The target is an Immunity protein Imm5 domain-containing protein from Bacillota, and the binder is a nanobody whose residues are numbered sequentially along the chain.

Target: MITKCKERHRMQSLPAELSNILNLAYEAMIAHPQHDLNLGYRRLIYEQLDPGTDIPPQKERDGLKRRVNLAILAAEKVLPFWEKVYPGNGLPQRCLQLARQVLHGQVDDNEAWKQRDLLWAKLVEMGNEDRENQAVQGAGFSAVQVLTAVLRDERFDPGQIDLNLTDADINPDEMDSAFFAAAAYADGAVWDDASDSGKRREFWEWWLKEAAPMVWGTLQNMTS

Starting nanobody: QVQLQESGGGLVQAGGSLRLSCAASGSIFSIEQMGWYRQAPGKEREFVAGINSPGFRIYADSVKGRFTISRDNDTVYLQMNSLKPEDTAVYYCAAIVWPRGGWLGMRMYWGQGTQVTVSS

A model of the two together, with the target as the first chain:
């Protein structure tokens, strides 16, 4: 009885800096006219998923595992939109499987990059024929970008991150899984007039209050 | 809006070399991938080589070690060495381009193709 309560409480225990940044990002998202979460805030959160500089070197991949797991949660959140339209097409699940295999050293980077580029090209080709189904296409791109995240894992100096940086300021291949998932959930990106900003708020609230805390707690339990 | 222009095809003897090039032009914000596909008579179009935005290069197993892809800005090249008769095909340039807009503005574009014929 007491052990189960303590285990649930421990899964919600976050480092103070991560907790503070999640609260800051939440307030910024709520204040945003379209309820978007700027790329700068997401980059800062990703960097705070690393263990600290005083953590043993054998845990250096924990940050990558947490960032990839957070990307997986985002892609999985919107997978039902894909499955409703393409119930026999396993493209997103293939992307997630490859990402896990790469993360665990089971597929070499060259083969994974080849598969990632072919899957990306397939998604773009499918989108040429069905441009009006943004939820489905966003779900597909979100899943491919999980694989990109494990292969690229671009890192940023937290002291240099511009919190005003948006997804419109970067190249499309730099957009993360969460961007595409939020756009799928809102039926459009933040710059699309027809997108649903109420749904975008729901997605970012879940991402900030549930998904990000979960990947911290889950990895802590698995690695101990 | 975006055009791909291939050049460099032709007739060559087995063991020879050719260099294909493809220039992308038009309303381009960014190019996520460029690559080459080929189609022999009576066969399905197949992937040959690709290069993505970070510069990672991929090759079909059938051309590894003989073909080299490279990119300079909006132009992609395919250096084809040690050519074999089975390399005979129409070679198509392909590019995935973000012309700016919502995420659904990204499109795949194709060139008209260039014939490569390898005689024995």
């Amino acid at each position: 009885m007491i052990t189960k309560c303590k285990e649930r409480h421990r899964m919600q225990s976050l480092p103070a800096e991560l907790s503070n940044i999640l609260n800051l990002a939440y307030e910024a998202m709520i204040a945003h006219p379209q309820h978007d979460l700027n790329l700068g805030y997401r980059r800062l959160i990703y960097e705070q998923l690393d263990p600290g500089t005083d953590i043993p070197p054998q845990k250096e991949r924990d940050g990558l595992k947490r960032r990839v797991n957070l990307a997986i949660l985002a892609a999985e959140k919107v997978l039902p939109f894909w499955e409703k339209v393409y119930p026999g097409n396993g493209l997103p699940q293939r992307c997630l499987q490859l990402a896990r295999q790469v993360l665990h050293g089971q597929v070499d980077d060259n083969e994974a990059w080849k598969q990632r580029d072919l899957l990306w090209a397939k998604l773009v080709e499918m989108g040429n024929e069905d441009r009006e189904n943004q939820a489905v296409q966003g779900a597909g791109f979100s899943a491919v970008q999980v694989l990109t995240a494990v292969l690229r894992d671009e890192r940023f100096d937290p002291g240099q991150i511009d919190l005003n940086l948006t997804d419109a300021d970067i190249n499309p291949d730099e957009m993360d899984s969460a961007f595409f998932a939020a756009a799928a959930y809102a039926d459009g990106a933040v710059w699309d007039d027809a997108s649903d900003s109420g749904k975008r708020r729901e997605f970012w609230e879940w991402w900030l209050k549930e998904a990000a805390p979960m990947v911290w707690g889950t990895l802590q339990n698995m690695t101990s | 809006q975006v055009q791909l222009q291939e050049s460099g095809g032709g007739l060559v003897q087995a063991g020879g070399s050719l260099r294909l090039s493809c220039a992308a032009s038009g309303s381009i914000f960014s190019i996520e991938q460029m690559g080459w596909y080929r189609q022999a008579p009576g066969k399905e179009r197949e992937f040959v080589a690709g290069i993505n935005s970070p510069g990672f290069r991929i090759y079909a197993d059938s051309v590894k070690g003989r073909f080299t892809i490279s990119r300079d800005n909006d132009t992609v090249y395919l250096q084809m060495n040690s050519l074999k008769p089975e390399d005979t095909a129409v070679y198509y340039c392909a590019a995935i381009v973000w012309p700016r807009g919502g995420w659904l503005g990204m499109r795949m574009y194709w060139g008209q193709g260039t014939q490569v014929t390898v005689s024995s």

Every structure and every binding effect described here was computed by a model; none was measured in the laboratory.

The first design carried one edit in CDR1, Gln33Arg, and it was predicted to diminish binding severely. In the starting nanobody, the Gln33 side chain hydrogen-bonded to the backbone of the target's Asp117 and packed against that residue. With arginine there, the model could not place the side chain reliably, so no contact could be credited to it. A likely reason is size: the longer arginine may not fit where glutamine did. The starting nanobody stayed the reference.

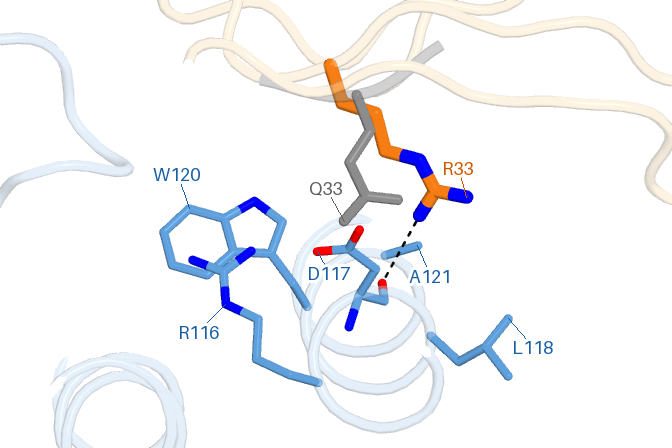
Close-up of Gln33Arg, with the old side chain in gray, the new one in orange and the target's Arg116, Asp117, Leu118, Trp120 and Ala121 in blue. The close-ups each come from a single predicted structure, whose polar contacts are dashed; the discussion ignores those that don't recur across predictions.

Next came Leu104Ile, in CDR3, and the modelled interface was about as good as before. The binder's Leu104 had packed on the target's Gln134 and Gln137. Isoleucine kept only Gln134, while the neighboring binder residue Trp103 picked up Gln137. The two side chains are similar in size and greasiness, which probably explains the small effect. The reference did not change.

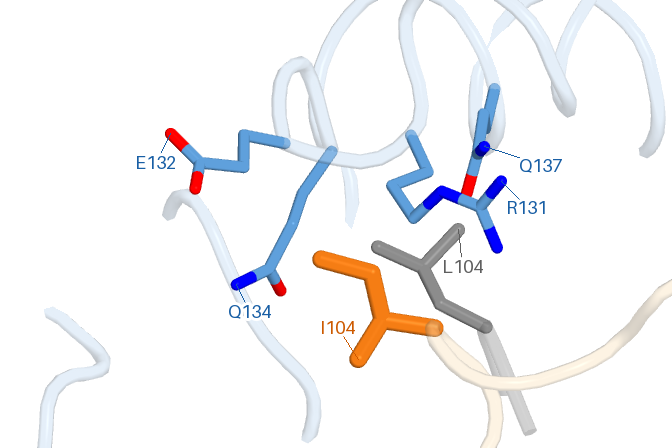
Close-up of Leu104Ile beside the target's Arg131, Glu132, Gln134 and Gln137.

The edit Arg100Leu, also in CDR3, was predicted to leave binding essentially unchanged. Neither side chain made a steady contact with the target, so little was at stake at this position. Elsewhere, the binder's framework residue Arg45 gained a salt bridge with the target's Glu125, with no visible benefit to the prediction. The starting nanobody remained the reference.

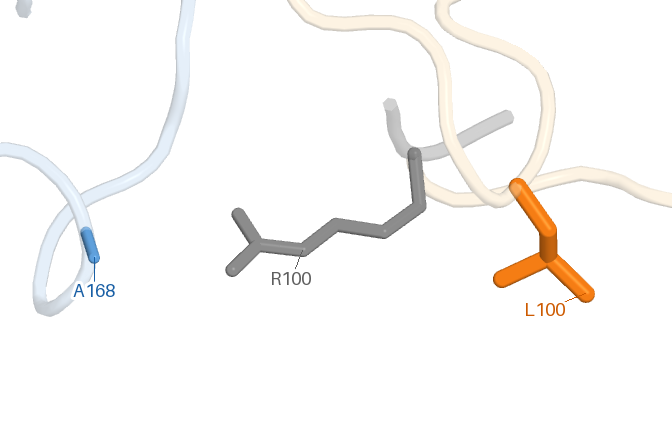
Close-up of Arg100Leu, with the target's Ala168 drawn.

Four edits then arrived together: Phe29Leu/Trp98Val/Trp103Arg/Arg107Thr, the first in CDR1 and the rest in CDR3. The modelled interface deteriorated. In the reference, Phe29 packed on the target's Pro172, Trp98 on Pro172 and Met175, and Trp103 on a patch formed by Gly138, Phe180, Ala183, Gly188 and Ala189, while Arg107 sat near the like-charged Arg131. None of the four replacements could be placed with confidence. Two large aromatic rings were lost at once, which may have cost packing, but the bundle cannot say which edit did the harm. It was set aside.

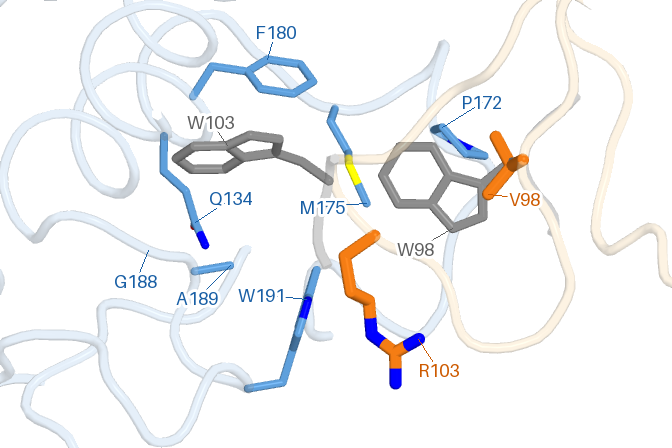
Close-up of Trp103Arg and Trp98Val, the variant laid onto the earlier design's pose, with the target's Gln134, Pro172, Met175, Phe180, Gly188, Ala189 and Trp191.

Trp103Arg was then tried alone, and this time it was predicted to boost binding. The tryptophan's broad packing was exchanged for contacts with the target's Gln134 and Asp192, including a salt bridge with Asp192. Nearby, the backbones of the binder's Gly102 and Leu104 gained hydrogen bonds to the target's Trp191 and Gln134, and Leu104 also packed on Phe179. The opposite charges of arginine and aspartate offer a plausible reason. This design became the reference, so Arg103 was carried forward.

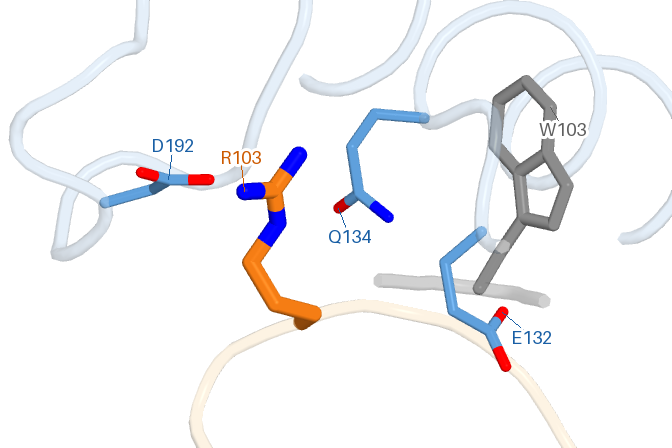
Close-up of Trp103Arg, the old binder laid onto the new pose, with the target's Glu132, Gln134 and Asp192.

On that background came Phe29Met/Ile58Arg/Arg103Lys/Arg107Gly, spread over all three CDRs, and predicted binding diminished. Lys103 kept the salt bridge with the target's Asp192, and Met29 touched Ala168 and Met175 as well as Pro172. But Arg58 lost the packing that Ile58 had made on the target's Lys114, and position 107 had little contact either way. The whole pose shifted, and the binder's Glu32 and Gln33 lost their polar links to the target's Arg116 and Asp117. Placing arginine near Lys114 may have been unfavorable because the charges are alike, though the edits were not separated. The reference stood.

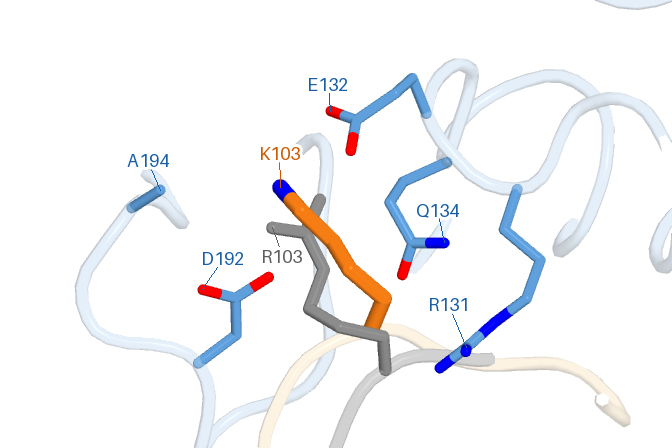
Close-up of Arg103Lys, with the target's Arg131, Glu132, Gln134, Asp192 and Ala194.

With the single CDR3 edit Met106Phe, the modelled interface improved. Met106 had packed on the target's Trp120, Val124 and Phe141. Phe106 kept Trp120 and Phe141 and reached Pro172 and Asp173, at the price of the Val124 contact and of Arg103's packing on Asp192. A flat aromatic ring probably suits this largely greasy, aromatic patch better than a flexible thioether chain. Phe106 joined Arg103 in the new reference.

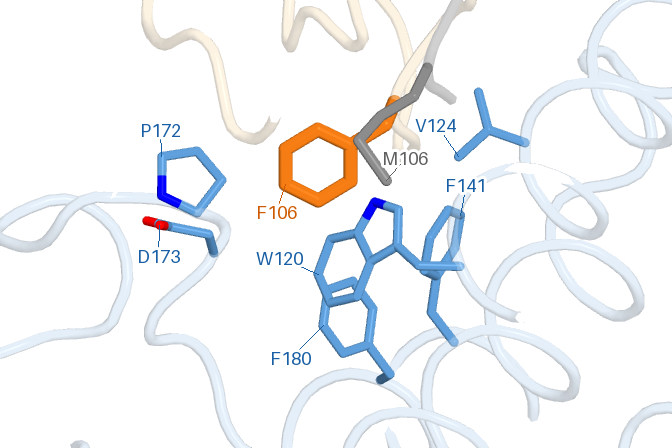
Close-up of Met106Phe, with the target's Trp120, Val124, Phe141, Pro172, Asp173 and Phe180.

The following design combined Phe29Met/Asn52Asp/Ile96Leu/Arg107Tyr, and it was predicted to bind less well. Met29 gained packing on the target's Ala168, Met175 and Trp191, but Asp52 lost Asn52's hydrogen bond to the target's Asp117, and Leu96 kept only Val124 where Ile96 had also touched Trp120 and Ala121. Tyr107 made only weak contacts. The pose shifted again, breaking the salt bridge between the binder's Glu32 and the target's Arg116. An acid at position 52, near the acidic Asp117, is a plausible contributor, but not a proven one. The reference was retained.

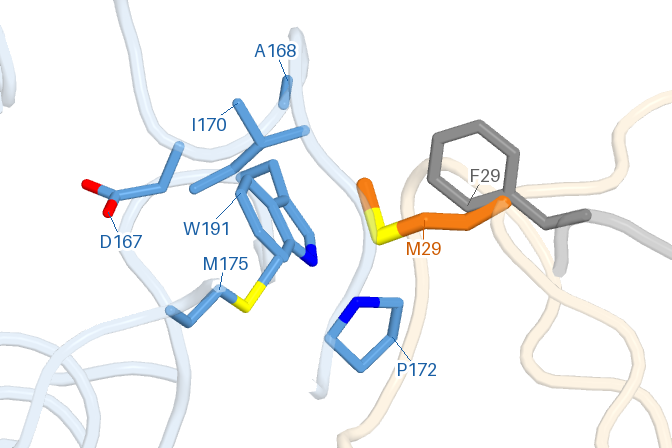
Close-up of Phe29Met, with the target's Asp167, Ala168, Ile170, Pro172, Met175 and Trp191.

Then came Glu32Asp/Met34Arg/Phe56Tyr/Arg103Trp, with a large predicted loss of binding. Asp32 gave up the salt bridge with the target's Arg116, although it hydrogen-bonded to Trp120. Tyr56 kept packing on Trp113 but not on Asn110 or Lys114. Trp103, the original residue returning, lost the salt bridges that Arg103 made with Glu132 and Asp192. Position 34 made no steady target contact before or after. Lost charge pairing fits the result, but the four edits cannot be ranked. Nothing was carried forward.

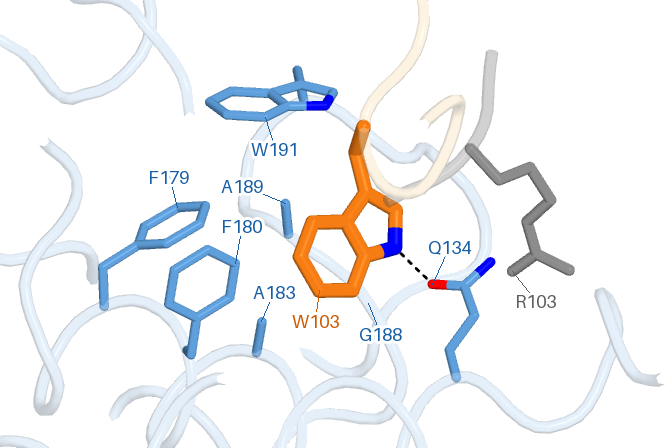
Close-up of Arg103Trp, with the target's Gln134, Phe179, Phe180, Ala183, Gly188, Ala189 and Trp191.

Arg107Thr, alone in CDR3, was predicted to make little difference. Arg107 had packed on the target's Arg131 despite the like charge; Thr107 replaced this with a hydrogen bond to the same residue. Relief from repulsion and loss of packing may roughly have cancelled. The reference kept its arginine.

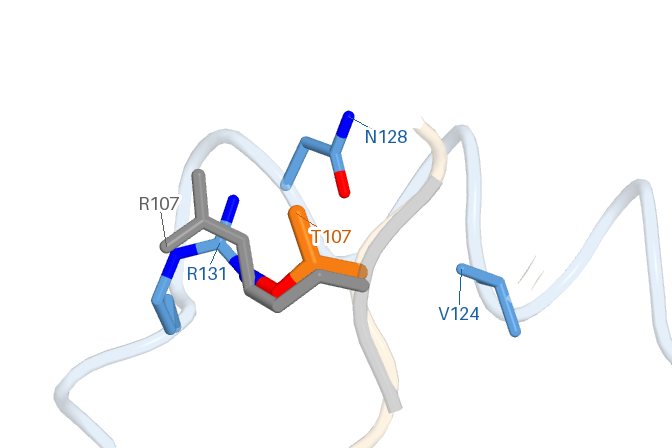
Close-up of Arg107Thr, with the target's Val124, Asn128 and Arg131.

For Ser30Val/Ile58Trp/Trp98Leu/Arg107Tyr, the modelled interface again came out roughly level with the reference. Val30 still packed on the target's Pro172, and Trp58 exchanged Asp117 for Leu118 while keeping Lys114. Leu98 lost all of Trp98's steady contacts, with Pro172, Met175, Phe180 and Trp191. Tyr107 still packed on Arg131. Gains and losses may have offset one another, but the bundle hides their individual sizes. The reference did not move.

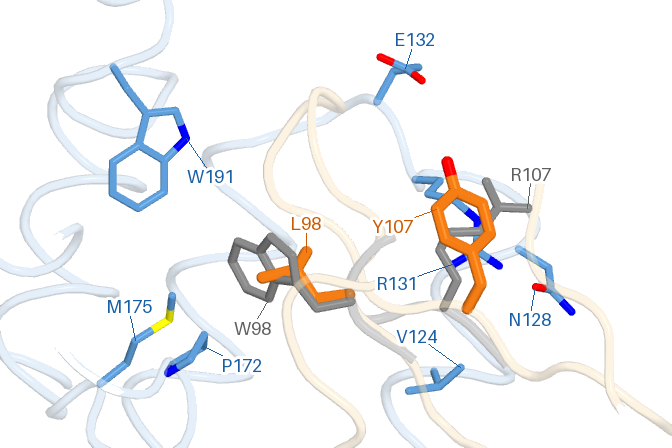
Close-up of Trp98Leu and Arg107Tyr, with the target's Val124, Asn128, Arg131, Glu132, Pro172, Met175 and Trp191.

Asn52Arg/Phe56Tyr/Ile58Phe/Arg107Thr placed three edits in CDR2 and one in CDR3, and together they were predicted to boost binding. Arg52 formed a salt bridge with the target's Asp117 and packed on Trp113, though it also lay near the like-charged Arg116. Tyr56 hydrogen-bonded to the backbone of Asn110 and still packed on Trp113. Phe58 added Leu118 to the contacts with Lys114 and Asp117, and Thr107 hydrogen-bonded to Arg131. Pairing arginine with aspartate is a likely help, but credit belongs to the group; Arg107Thr alone had been about neutral. All four edits entered the reference.

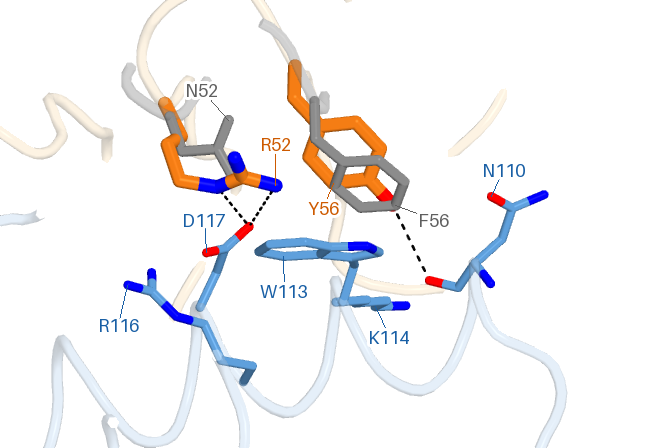
Close-up of Asn52Arg and Phe56Tyr, with the target's Asn110, Trp113, Lys114, Arg116 and Asp117.

Against this reference, Arg52Gly/Tyr59Ser/Leu104Val/Met108Ser was predicted to weaken binding heavily. Gly52 lost every steady contact, including the salt bridge with the target's Asp117, and Ser59 lost a backbone hydrogen bond to Lys114. Val104 kept fewer contacts than Leu104, and Ser108 gave up packing on Ala121 and Glu125. The pose shifted, and the binder's Glu32 lost its salt bridge with Arg116. All four replacements were smaller, so lost contact is a reasonable joint explanation. The reference held.

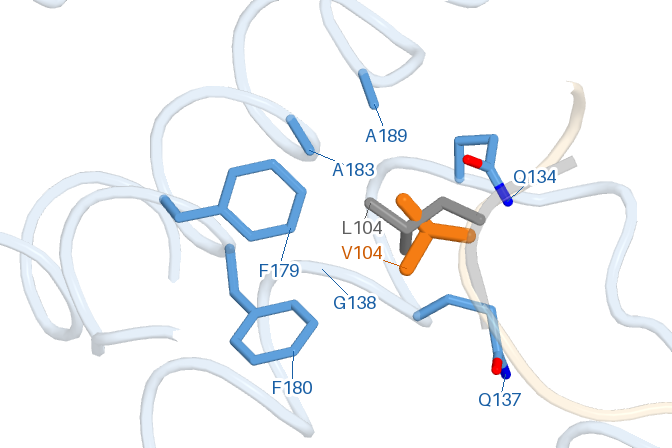
Close-up of Leu104Val, with the target's Gln134, Gln137, Gly138, Phe179, Phe180, Ala183 and Ala189.

Glu32Thr, a lone CDR1 edit, was predicted to diminish binding. Glu32 had made a salt bridge with the target's Arg116, a hydrogen bond to Trp120 and packing on Trp120 and Asp173; Thr32 kept only the Asp173 packing. The binder's Gln33 also lost its hydrogen bond to the backbone of Asp117. Threonine has no charge to pair with Arg116, which probably outweighed the relief of moving an acid away from Asp117 and Asp173. Glu32 stayed.

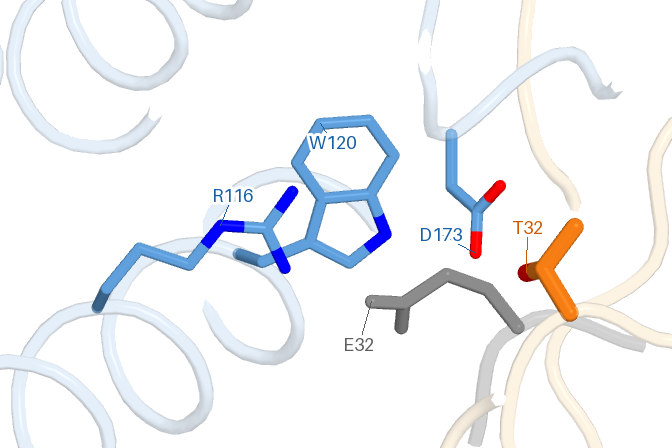
Close-up of Glu32Thr, with the target's Arg116, Trp120 and Asp173.

When Trp98Val was tested by itself in CDR3, the modelled interface deteriorated. Both side chains packed on the target's Pro172, so the direct contact hardly explains the result. The changes lay nearby: the binder's Phe29 lost its packing on Pro172, and Gln33 lost its hydrogen bond to the Asp117 backbone, while Arg103 gained one to the backbone of Glu132. Valine's smaller bulk may support the surrounding contacts less well. Trp98 was kept.

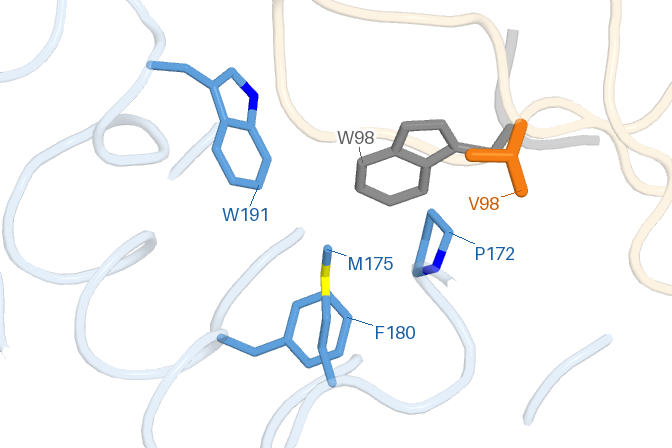
Close-up of Trp98Val, with the target's Pro172, Met175, Phe180 and Trp191.

Gly105Leu, again in CDR3, was predicted to bind less well than the reference. The backbone of Gly105 had hydrogen-bonded to the target's Arg131. Leu105 lost that bond but packed on Arg131, Gln134 and Gln137, and the neighboring Leu104 lost its own backbone hydrogen bond to Arg131. The added bulk probably disturbed the loop's polar contacts more than its packing repaid. Gly105 remained.

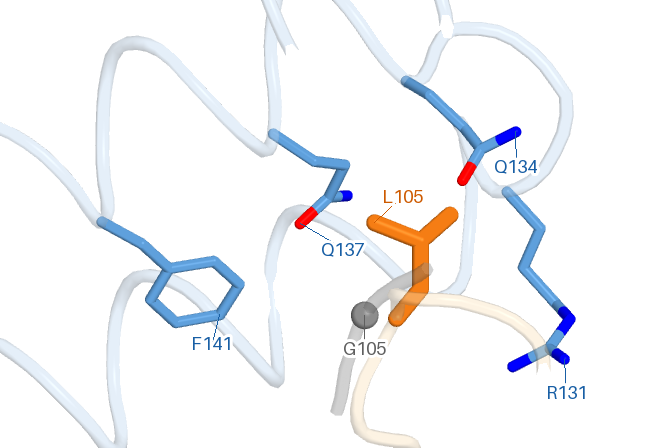
Close-up of Gly105Leu, with the target's Arg131, Gln134, Gln137 and Phe141.

The overall best was therefore the design carrying Asn52Arg/Phe56Tyr/Ile58Phe/Trp103Arg/Met106Phe/Arg107Thr, predicted to bind far better than the starting nanobody.

Final nanobody: QVQLQESGGGLVQAGGSLRLSCAASGSIFSIEQMGWYRQAPGKEREFVAGIRSPGYRFYADSVKGRFTISRDNDTVYLQMNSLKPEDTAVYYCAAIVWPRGGRLGFTMYWGQGTQVTVSS

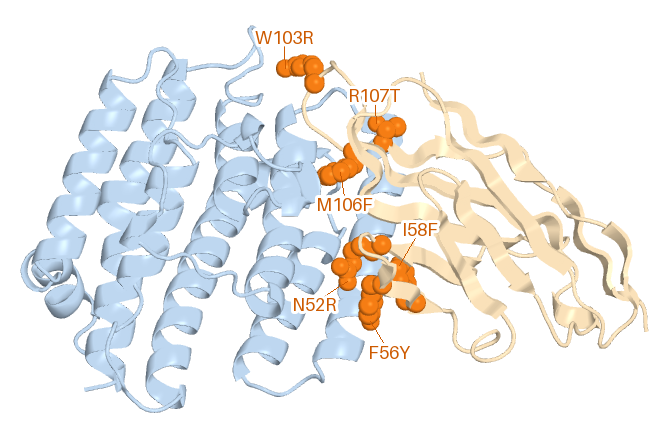
The whole final complex, with the target in pale blue, the binder in pale orange and the side chains that differ from the start shown as orange spheres.

What does this target want from a binder? The predictions favor charge and polarity matched to its surface. In CDR1, they favor an acid at position 32, long enough to pair with the target's Arg116, and glutamine at 33, bonded to the Asp117 backbone. In CDR3, arginine at 103, facing Asp192, has the clearest support, since it helped when tried alone. Arginine at 52, facing Asp117, looks promising, but it was only ever tested alongside other edits; the same holds for tyrosine at 56 and phenylalanine at 58.

The predictions also favor aromatic side chains against the greasy parts of the site: phenylalanine at 106, over Trp120 and Phe141, and tryptophan at 98, near Pro172. Phenylalanine at 29 appears worth keeping, though its replacements were tested only in bundles. Glycine at 105 seems to matter for the loop's hydrogen bonds to Arg131. Positions 100 and 107 look tolerant, as does 104 toward isoleucine.

What to avoid follows from this: a bulky, charged replacement at 33, loss of the acid at 32, a small side chain at 98 and added bulk at 105. More tentatively, the predictions advise against an acid or glycine at 52 and a positive charge at 58, close to Lys114.